# Mutating a nanobody against a Mucilaginibacter DUF3347 protein

The target is a DUF3347 domain-containing protein from Mucilaginibacter.

Target sequence: MLKNKTILFALLVTLCTLNLRAQNHGSKNNIDTLVNSYMAIKSALIANNGTAAHYKANEMFNILKSQPDKGLSKDQRKVLIDYIDRLLDDGRLINESTDADEQRVHFATLSKNMYHLLKGLKANTYPIYEQYCPMKKTYWLSKKKVIENPYYNDYSKMLNCGNVTETLAPAK

Starting nanobody, numbered sequentially rather than by an antibody scheme: QVQLVESGGGLVQAEGSLRLSCLVSGDTSGADGMGWYRQAPGKQREFVARIISEKLILYADSVRGRFTISKDNSKKTLYLQMGSLQPEDTAVYYCRLYKGKDYWGQGTQVTVSS

Structure prediction before any mutation:
């Protein structure tokens, strides 16, 4: 009884402080929010969960439809203008399916467009790794150097197929 | 098939105003925003404005504060209200829609005299 109430109170306080920090990151982290939504789609595909990927793609689509240009410089806004329609199309196509294999076709295109966006923006606040699997001939992005291939299910022995091909260094 | 037809161009004096219209026909389901581009003689086509949602309207810096993009879904029409026009705004203005690829209208000429 007392132990459970203590654990629940500590979890609630932790959730409140985490939520406050997320809220205080503000508009300067609009690109981080977009990157995180991309990573959530990737995680769903690693888990071979087309239903989760469908919902996470809808979240990314809504983020793109909000104010993703807030806080961007003039030159950065030009880069966003060049890629936002492609990213919206990629998100919609993943969202229109619950079949992970169909979604992976569009995720490959999304990964390419996201790479070009992030490389042009130079606004990521942490390293982002471009990764490549020669068996699938496809790219993806990760926050970690560890390979978790989104083009196979997570119980496949090919989950670790890939290598880092480029690091998008954080903005200073 | 998506078709786009621009209208409302013409000759106007500097500091004047024009309203361009783009009538959209065909299946626009899955389309991700609509916009205006322009091309002056001897120059590359350049972005002017795009409306993606009520919360996301993008303008080229050269037109921000002078031009307003809007759409009327009931009339299937995209608008560009152009104010404080200058001679450098002289161009052919194109309506654009993206649905897996770019769809363009035929363009409408806007000429701003000094």
């Amino acid at each position: 009884m007392l132990k459970n109430k203590t654990i629940l109170f500590a979890l609630l306080v932790t959730l409140c402080t985490l939520n406050l920090r997320a809220q205080n990151h503000g508009s300067k982290n609009n690109i981080d929010t977009l990157v995180n939504s991309y990573m959530a789609i990737k995680s769903a595909l690693i888990a071979n969960n087309g239903t989760a990927a469908h919902y996470k793609a809808n979240e990314m689509f809504n983020i793109l439809k909000s104010q993703p240009d807030k806080g961007l410089s003039k030159d950065q806004r030009k880069v966003l203008i060049d890629y936002i329609d492609r990213l919206l199309d990629d998100g919609r196509l993943i969202n229109e399916s619950t079949d992970a294999d169909e979604q992976r076709v569009h995720f490959a295109t999304l990964s390419k467009n996201m790479y070009h966006l992030l490389k042009g923006l130079k606004a990521n606040t942490y390293p982002i790794y471009e990764q490549y699997c020669p068996m699938k001939k496809t790219y993806w992005l990760s926050k970690k150097k560890v390979i978790e291939n989104p083009y196979y299910n997570d119980y496949s022995k090919m989950l670790n197929c890939g290598n880092v091909t480029e690091t998008l260094a954080p903005a200073k | 098939q998506v078709q786009l037809v621009e209208s409302g161009g013409g000759l106007v004096q500097a500091e004047g105003s024009l309203r361009l219209s783009c009538l959209v026909s065909g299946d626009t389901s899955g389309a991700d925003g609509m916009g205006w581009y322009r091309q002056a003689p001897g120059k590359q086509r350049e972005f002017v404005a795009r409306i993606i949602s009520e919360k996301l309207i993008l303008y080229a810096d050269s037109v921000r504060g002078r031009f307003t993009i809007s759409k009327d879904n009931s009339k299937k029409t995209l608008y560009l209200q152009m104010g404080s026009l200058q001679p450098e705004d002289t161009a052919v203005y194109y309506c654009r829609l993206y649905k897996g690829k770019d769809y363009w209208g035929q363009g409408t000429q806007v000429t701003v005299s000094s």

Every structure and binding outcome here comes from computation, not from experimental measurement.

## Y98N

Problem: What happens when the binder's CDR3 trades an aromatic ring for a small amide in Y98N?

Solution: Predicted binding is about unchanged, and the starting sequence remains the working design. Y98 lies against target D85, R86 and D89, whereas N98 only grazes D89 and R92. The ring's packing therefore seems dispensable here.

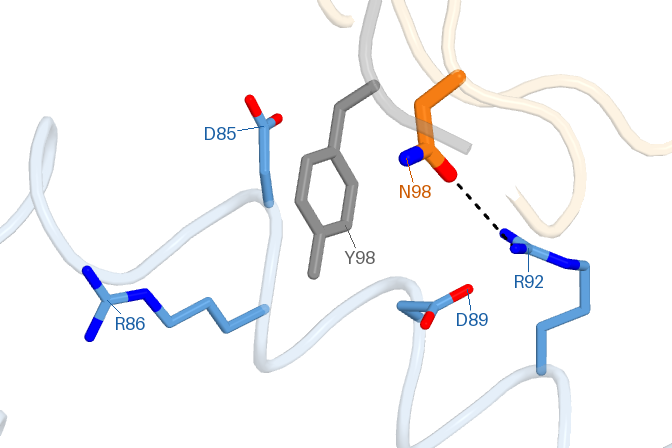
Y98N beside target D85, R86, D89 and R92, with the old side chain gray, the new one orange and target residues blue. Only one of the repeated predictions is pictured each time, with dashes for its possible hydrogen bonds; some don't hold up in repeat predictions, and the text doesn't count them.

## I52V and L58K

Problem: How does CDR2 respond to shortening one side chain with I52V and charging another with L58K?

Solution: The mutant is predicted to bind far worse and is dropped. Binder I52 rests on target I84 and L88, while L58 brushes D69 and I81. The mutant cannot be placed reliably, so weakened hydrophobic packing is only a possible explanation.

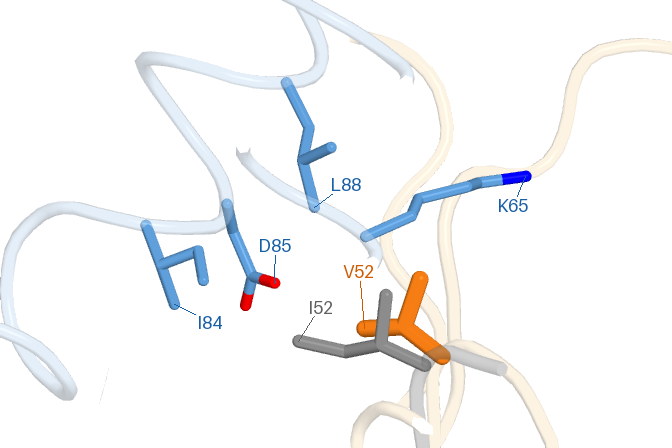
I52V overlaid on the earlier pose, near target K65, I84, D85 and L88.

## L56F

Problem: What follows when L56F puts an aromatic ring in CDR2?

Solution: A predicted gain brings L56F into the working design. Leucine contacts target K65 and P68; phenylalanine keeps both and reaches Q67, D69 and I84. The broader ring probably covers this loop and the adjoining helices better. The backbone of binder G100 also gains a hydrogen bond to target D89.

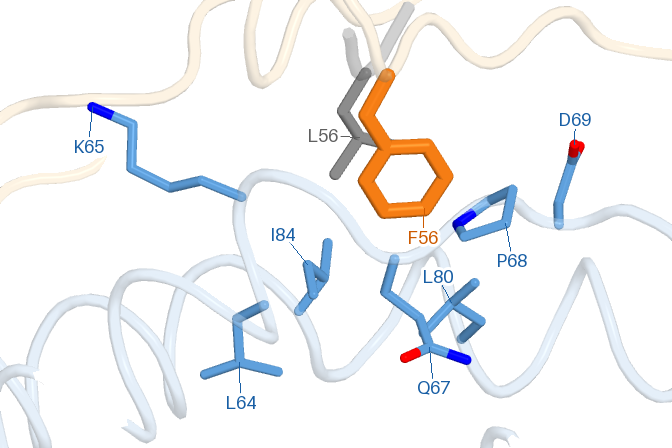
L56F with target K65, Q67, P68, D69 and I84.

## R50T and K99W

Problem: R50T in CDR2 and K99W in CDR3 each remove a positive charge. What is their combined effect?

Solution: The mutant is predicted to bind better, and both mutations stay. Binder R50 forms a salt bridge with target D85, hydrogen-bonds to the I81 backbone and packs against I84; T50 hardly reaches D85. Binder K99 only skims target D89, but W99 settles against R92, which loses its hydrogen bond to the binder's G30 backbone.

Tryptophan's broad face suits arginine and may offset the lost bonds, although neither mutation is tested alone.

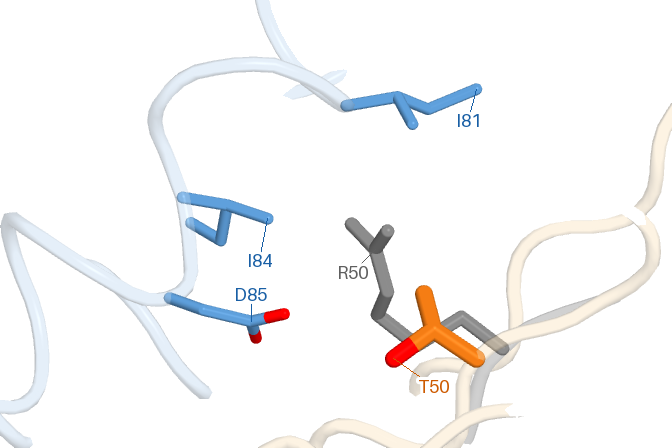
R50T next to target I81, I84 and D85.

## G33F

Problem: Does adding a bulky ring to CDR1 with G33F matter?

Solution: The prediction hardly moves, so G33 stays. Glycine has marginal contact with target D85 and L88, while phenylalanine packs against F61 and L88. However, binder D32 loses its salt bridge to target K65, which may cancel the benefit.

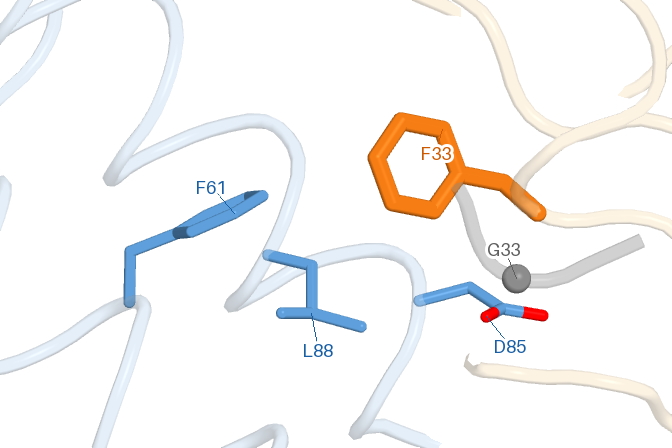
G33F among target F61, D85 and L88.

## G33H and L58Q

Problem: How do the polar mutations G33H in CDR1 and L58Q in CDR2 fare?

Solution: They bring a large predicted loss, and neither is kept. Unlike glycine, H33 hydrogen-bonds to target D85. Q58 retains leucine's packing against target R77 and I81 and adds a hydrogen bond to R77. Elsewhere contacts shift: binder F47 loses target I81, and binder F56 exchanges Q67 for I81. The new bonds may not repay the cost of removing polar groups from water.

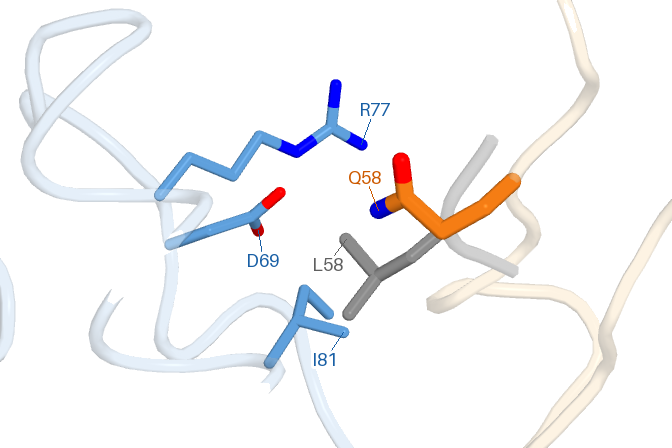
L58Q near target D69, R77 and I81.

## D32N and S53T

Problem: D32N neutralizes a CDR1 charge, and S53T adds a methyl group in CDR2. What results?

Solution: The pair yields a predicted gain and is carried forward. Binder D32 has a salt bridge to target K65, whereas N32 lies against F61 and L88. T53 keeps serine's packing against target K65 but loses the hydrogen bond to its backbone. Binder L58 also picks up target D69. Added packing may outweigh the lost polar bonds, with each mutation's share unknown.

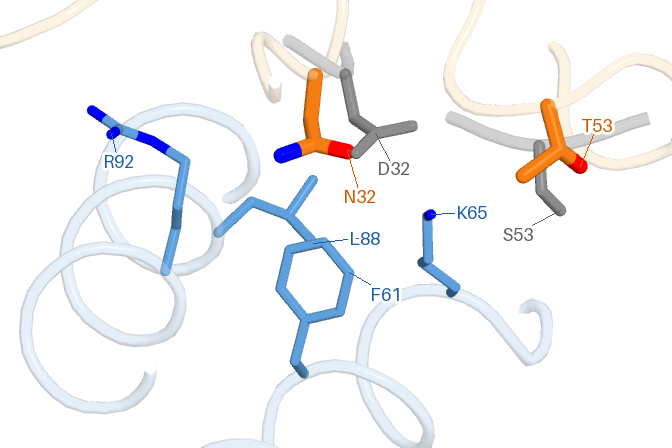
D32N and S53T with target F61, K65, L88 and R92.

## L58H and G100D

Problem: What comes of pairing L58H in CDR2 with G100D in CDR3?

Solution: Predicted binding falls sharply, leaving the working design unchanged. Binder L58 contacts target D69 and I81, and the G100 backbone bonds to D89. No dependable pose emerges for the mutant. Histidine might suit target I81 poorly, or aspartate might repel D89.

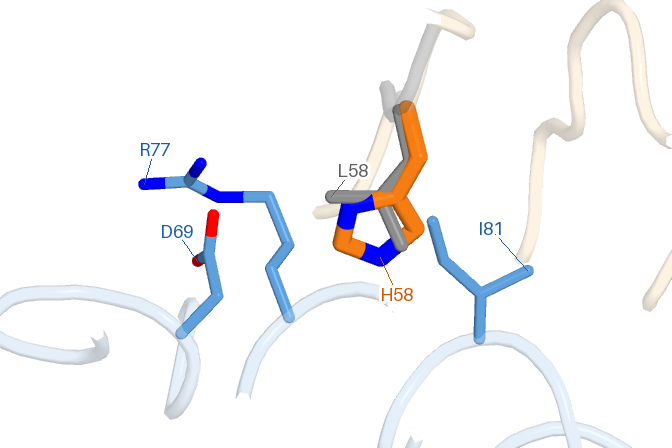
L58H superimposed on the earlier pose, beside target D69, R77 and I81.

## F56H and R96N

Problem: How does the binder fare with F56H in CDR2 and R96N in CDR3?

Solution: It is predicted to bind far worse, so both are discarded. Binder F56 covers target K65 and Q67 through D69. Binder R96 forms a salt bridge with target D85, despite lying near the positive R86. The mutant's placement is uncertain, but a smaller, more polar ring and a missing charge could undermine both patches.

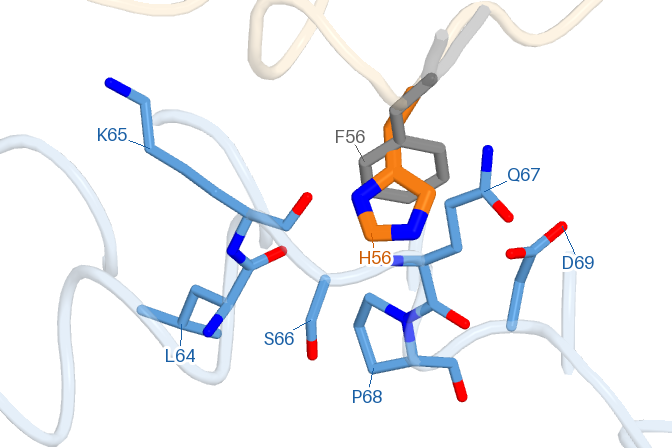
F56H laid onto the earlier pose, alongside target L64 through D69.

## G33L and Y98H

Problem: What is the effect of G33L in CDR1 together with Y98H in CDR3?

Solution: A large predicted loss rules the pair out. Where G33 just brushes target D85, L33 packs against D85, L88 and D89. H98 retains tyrosine's contacts with target D85, R86 and D89 and adds a hydrogen bond to D89. These contacts do not explain the loss.

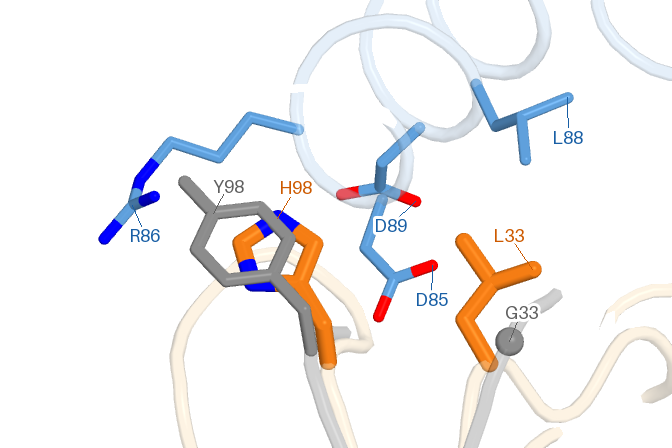
G33L and Y98H facing target D85, R86, L88 and D89.

## Y98G

Problem: What if Y98G removes this CDR3 side chain entirely?

Solution: The predicted loss is large, and Y98 stays. Its packing against target D85, R86 and D89 disappears, with no lasting contact from glycine. Since asparagine is tolerated in the starting design, the cause may be the absence of any side chain, or a floppier loop, rather than the missing ring itself.

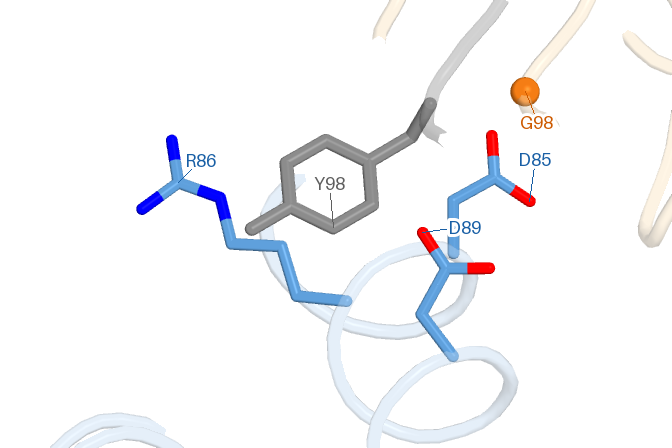
Y98G opposite target D85, R86 and D89.

## Y98W and G100S

Problem: How does enlarging CDR3 residues through Y98W and G100S play out?

Solution: This mutant is predicted to bind much worse and is set aside. In the working design, Y98 and the G100 backbone both meet the target around D89. The mutant has no trustworthy pose; tryptophan could crowd the helix, or serine could disfavor a loop shape that glycine allows.

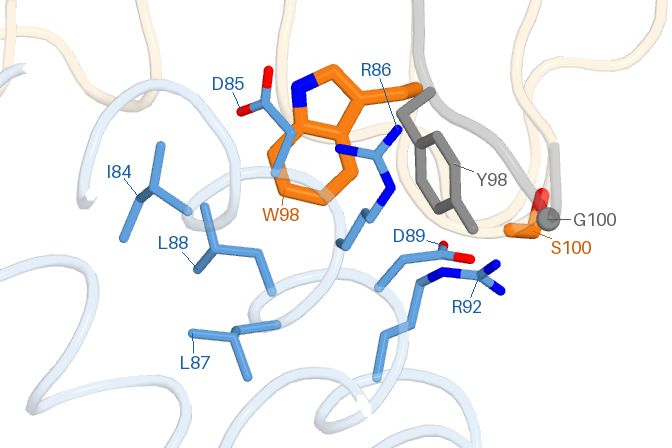
Y98W and G100S overlaid on the earlier pose, with target I84 through D89 and R92.

## M34L and Y98R

Problem: What happens when M34L in CDR1 accompanies Y98R in CDR3?

Solution: The result is a predicted gain, and both join the working design. R98 preserves tyrosine's packing against target D85, R86 and D89 and adds a salt bridge to D89, plausibly outweighing repulsion from R86. Binder residue 34 makes no consistent target contact in either form, but an indirect contribution cannot be excluded.

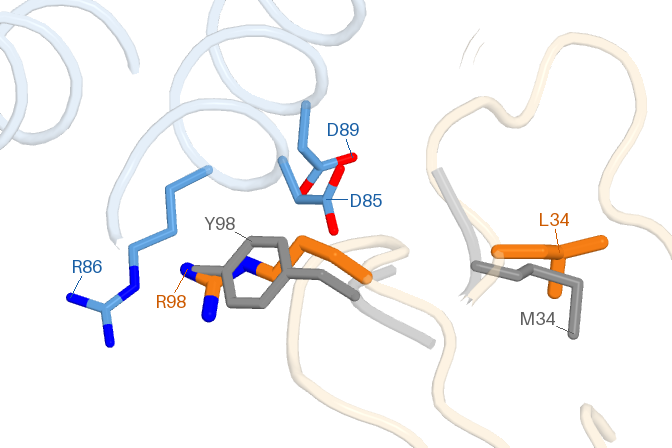
Y98R and M34L, shown with target D85, R86 and D89.

## L58T and Y59W

Problem: What do the neighboring CDR2 mutations L58T and Y59W do?

Solution: They cause a large predicted loss and are not retained. T58 keeps leucine's contact with target I81 but loses D69. Binder Y59 only grazes target I81, and W59 is similarly peripheral to R77 and I81. Threonine may be too short and polar, though tryptophan could share the blame.

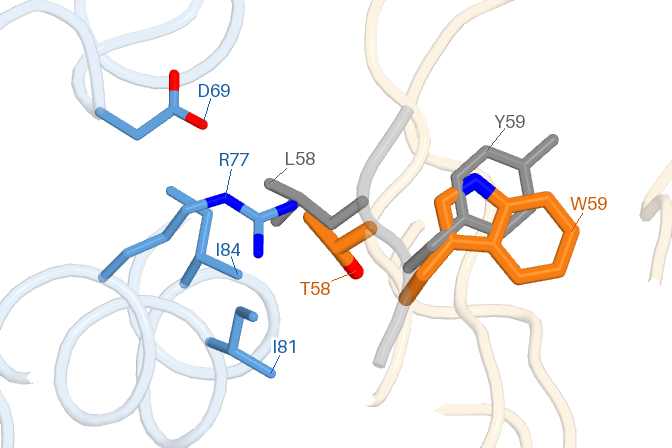
L58T and Y59W near target D69, R77, I81 and I84.

## T50A and L58D

Problem: How does CDR2 take a smaller residue, T50A, alongside an acidic one, L58D?

Solution: The mutant is predicted to bind far worse, so the working design stands. Binder T50 scarcely meets target D85, while L58 rests against D69 and I81. Without a reliable mutant pose, the cause is tentative: aspartate would put negative charge beside both an acid and a hydrophobic side chain.

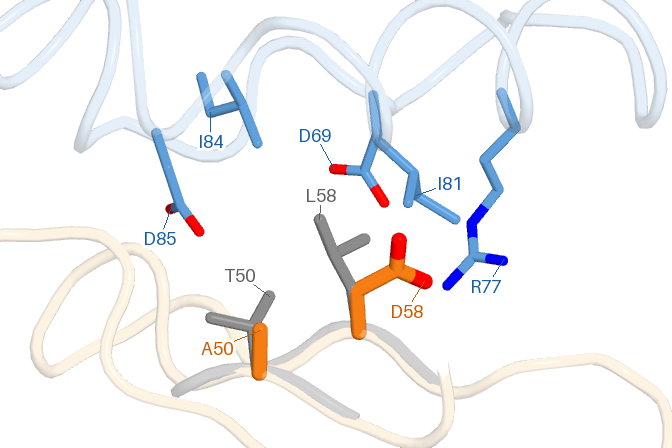
L58D and T50A placed on the earlier pose, with target D69, R77, I81, I84 and D85.

## The resulting design

The best design overall carries D32N, M34L, R50T, S53T, L56F, Y98R and K99W. It is predicted to bind far better than the start, with a confidently modelled interface.

Final sequence: QVQLVESGGGLVQAEGSLRLSCLVSGDTSGANGLGWYRQAPGKQREFVATIITEKFILYADSVRGRFTISKDNSKKTLYLQMGSLQPEDTAVYYCRLRWGKDYWGQGTQVTVSS

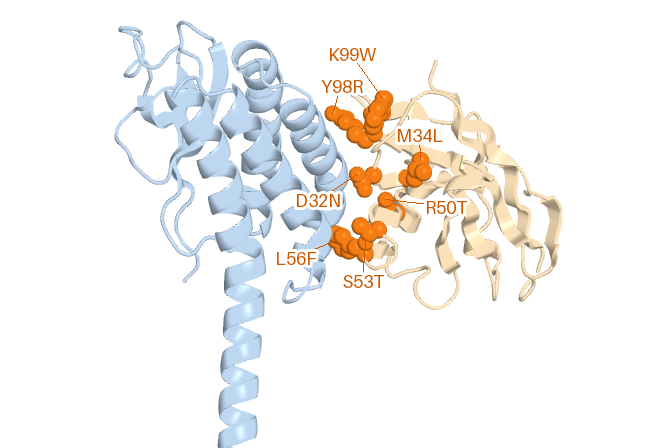
The final complex, with the target pale blue, the binder pale orange and side chains that differ from the start as orange spheres.

## What this target wants from a binder

The predictions favor hydrophobic coverage from CDR2 and the nearby framework. Binder F47 and L58 meet target I81, I52 meets I84 and L88, and T53 meets K65. The binder's aromatic F56 spans target K65 and the Q67 to D69 loop, and L56F is the only predicted gain traced to a single mutation.

In CDR3, they favor positive side chains facing the target's acids: binder R96 at D85 and R98 at D89. Beside these, the binder's aromatic W99 lies against target R92, and the G100 backbone bonds to D89.

The predictions disfavor glycine at binder position 98. They also argue against polar or charged residues at 58, replacing G100, and giving up F56 and R96 together, although that evidence comes entirely from paired mutations. Extra hydrogen bonds alone do not ensure a predicted gain.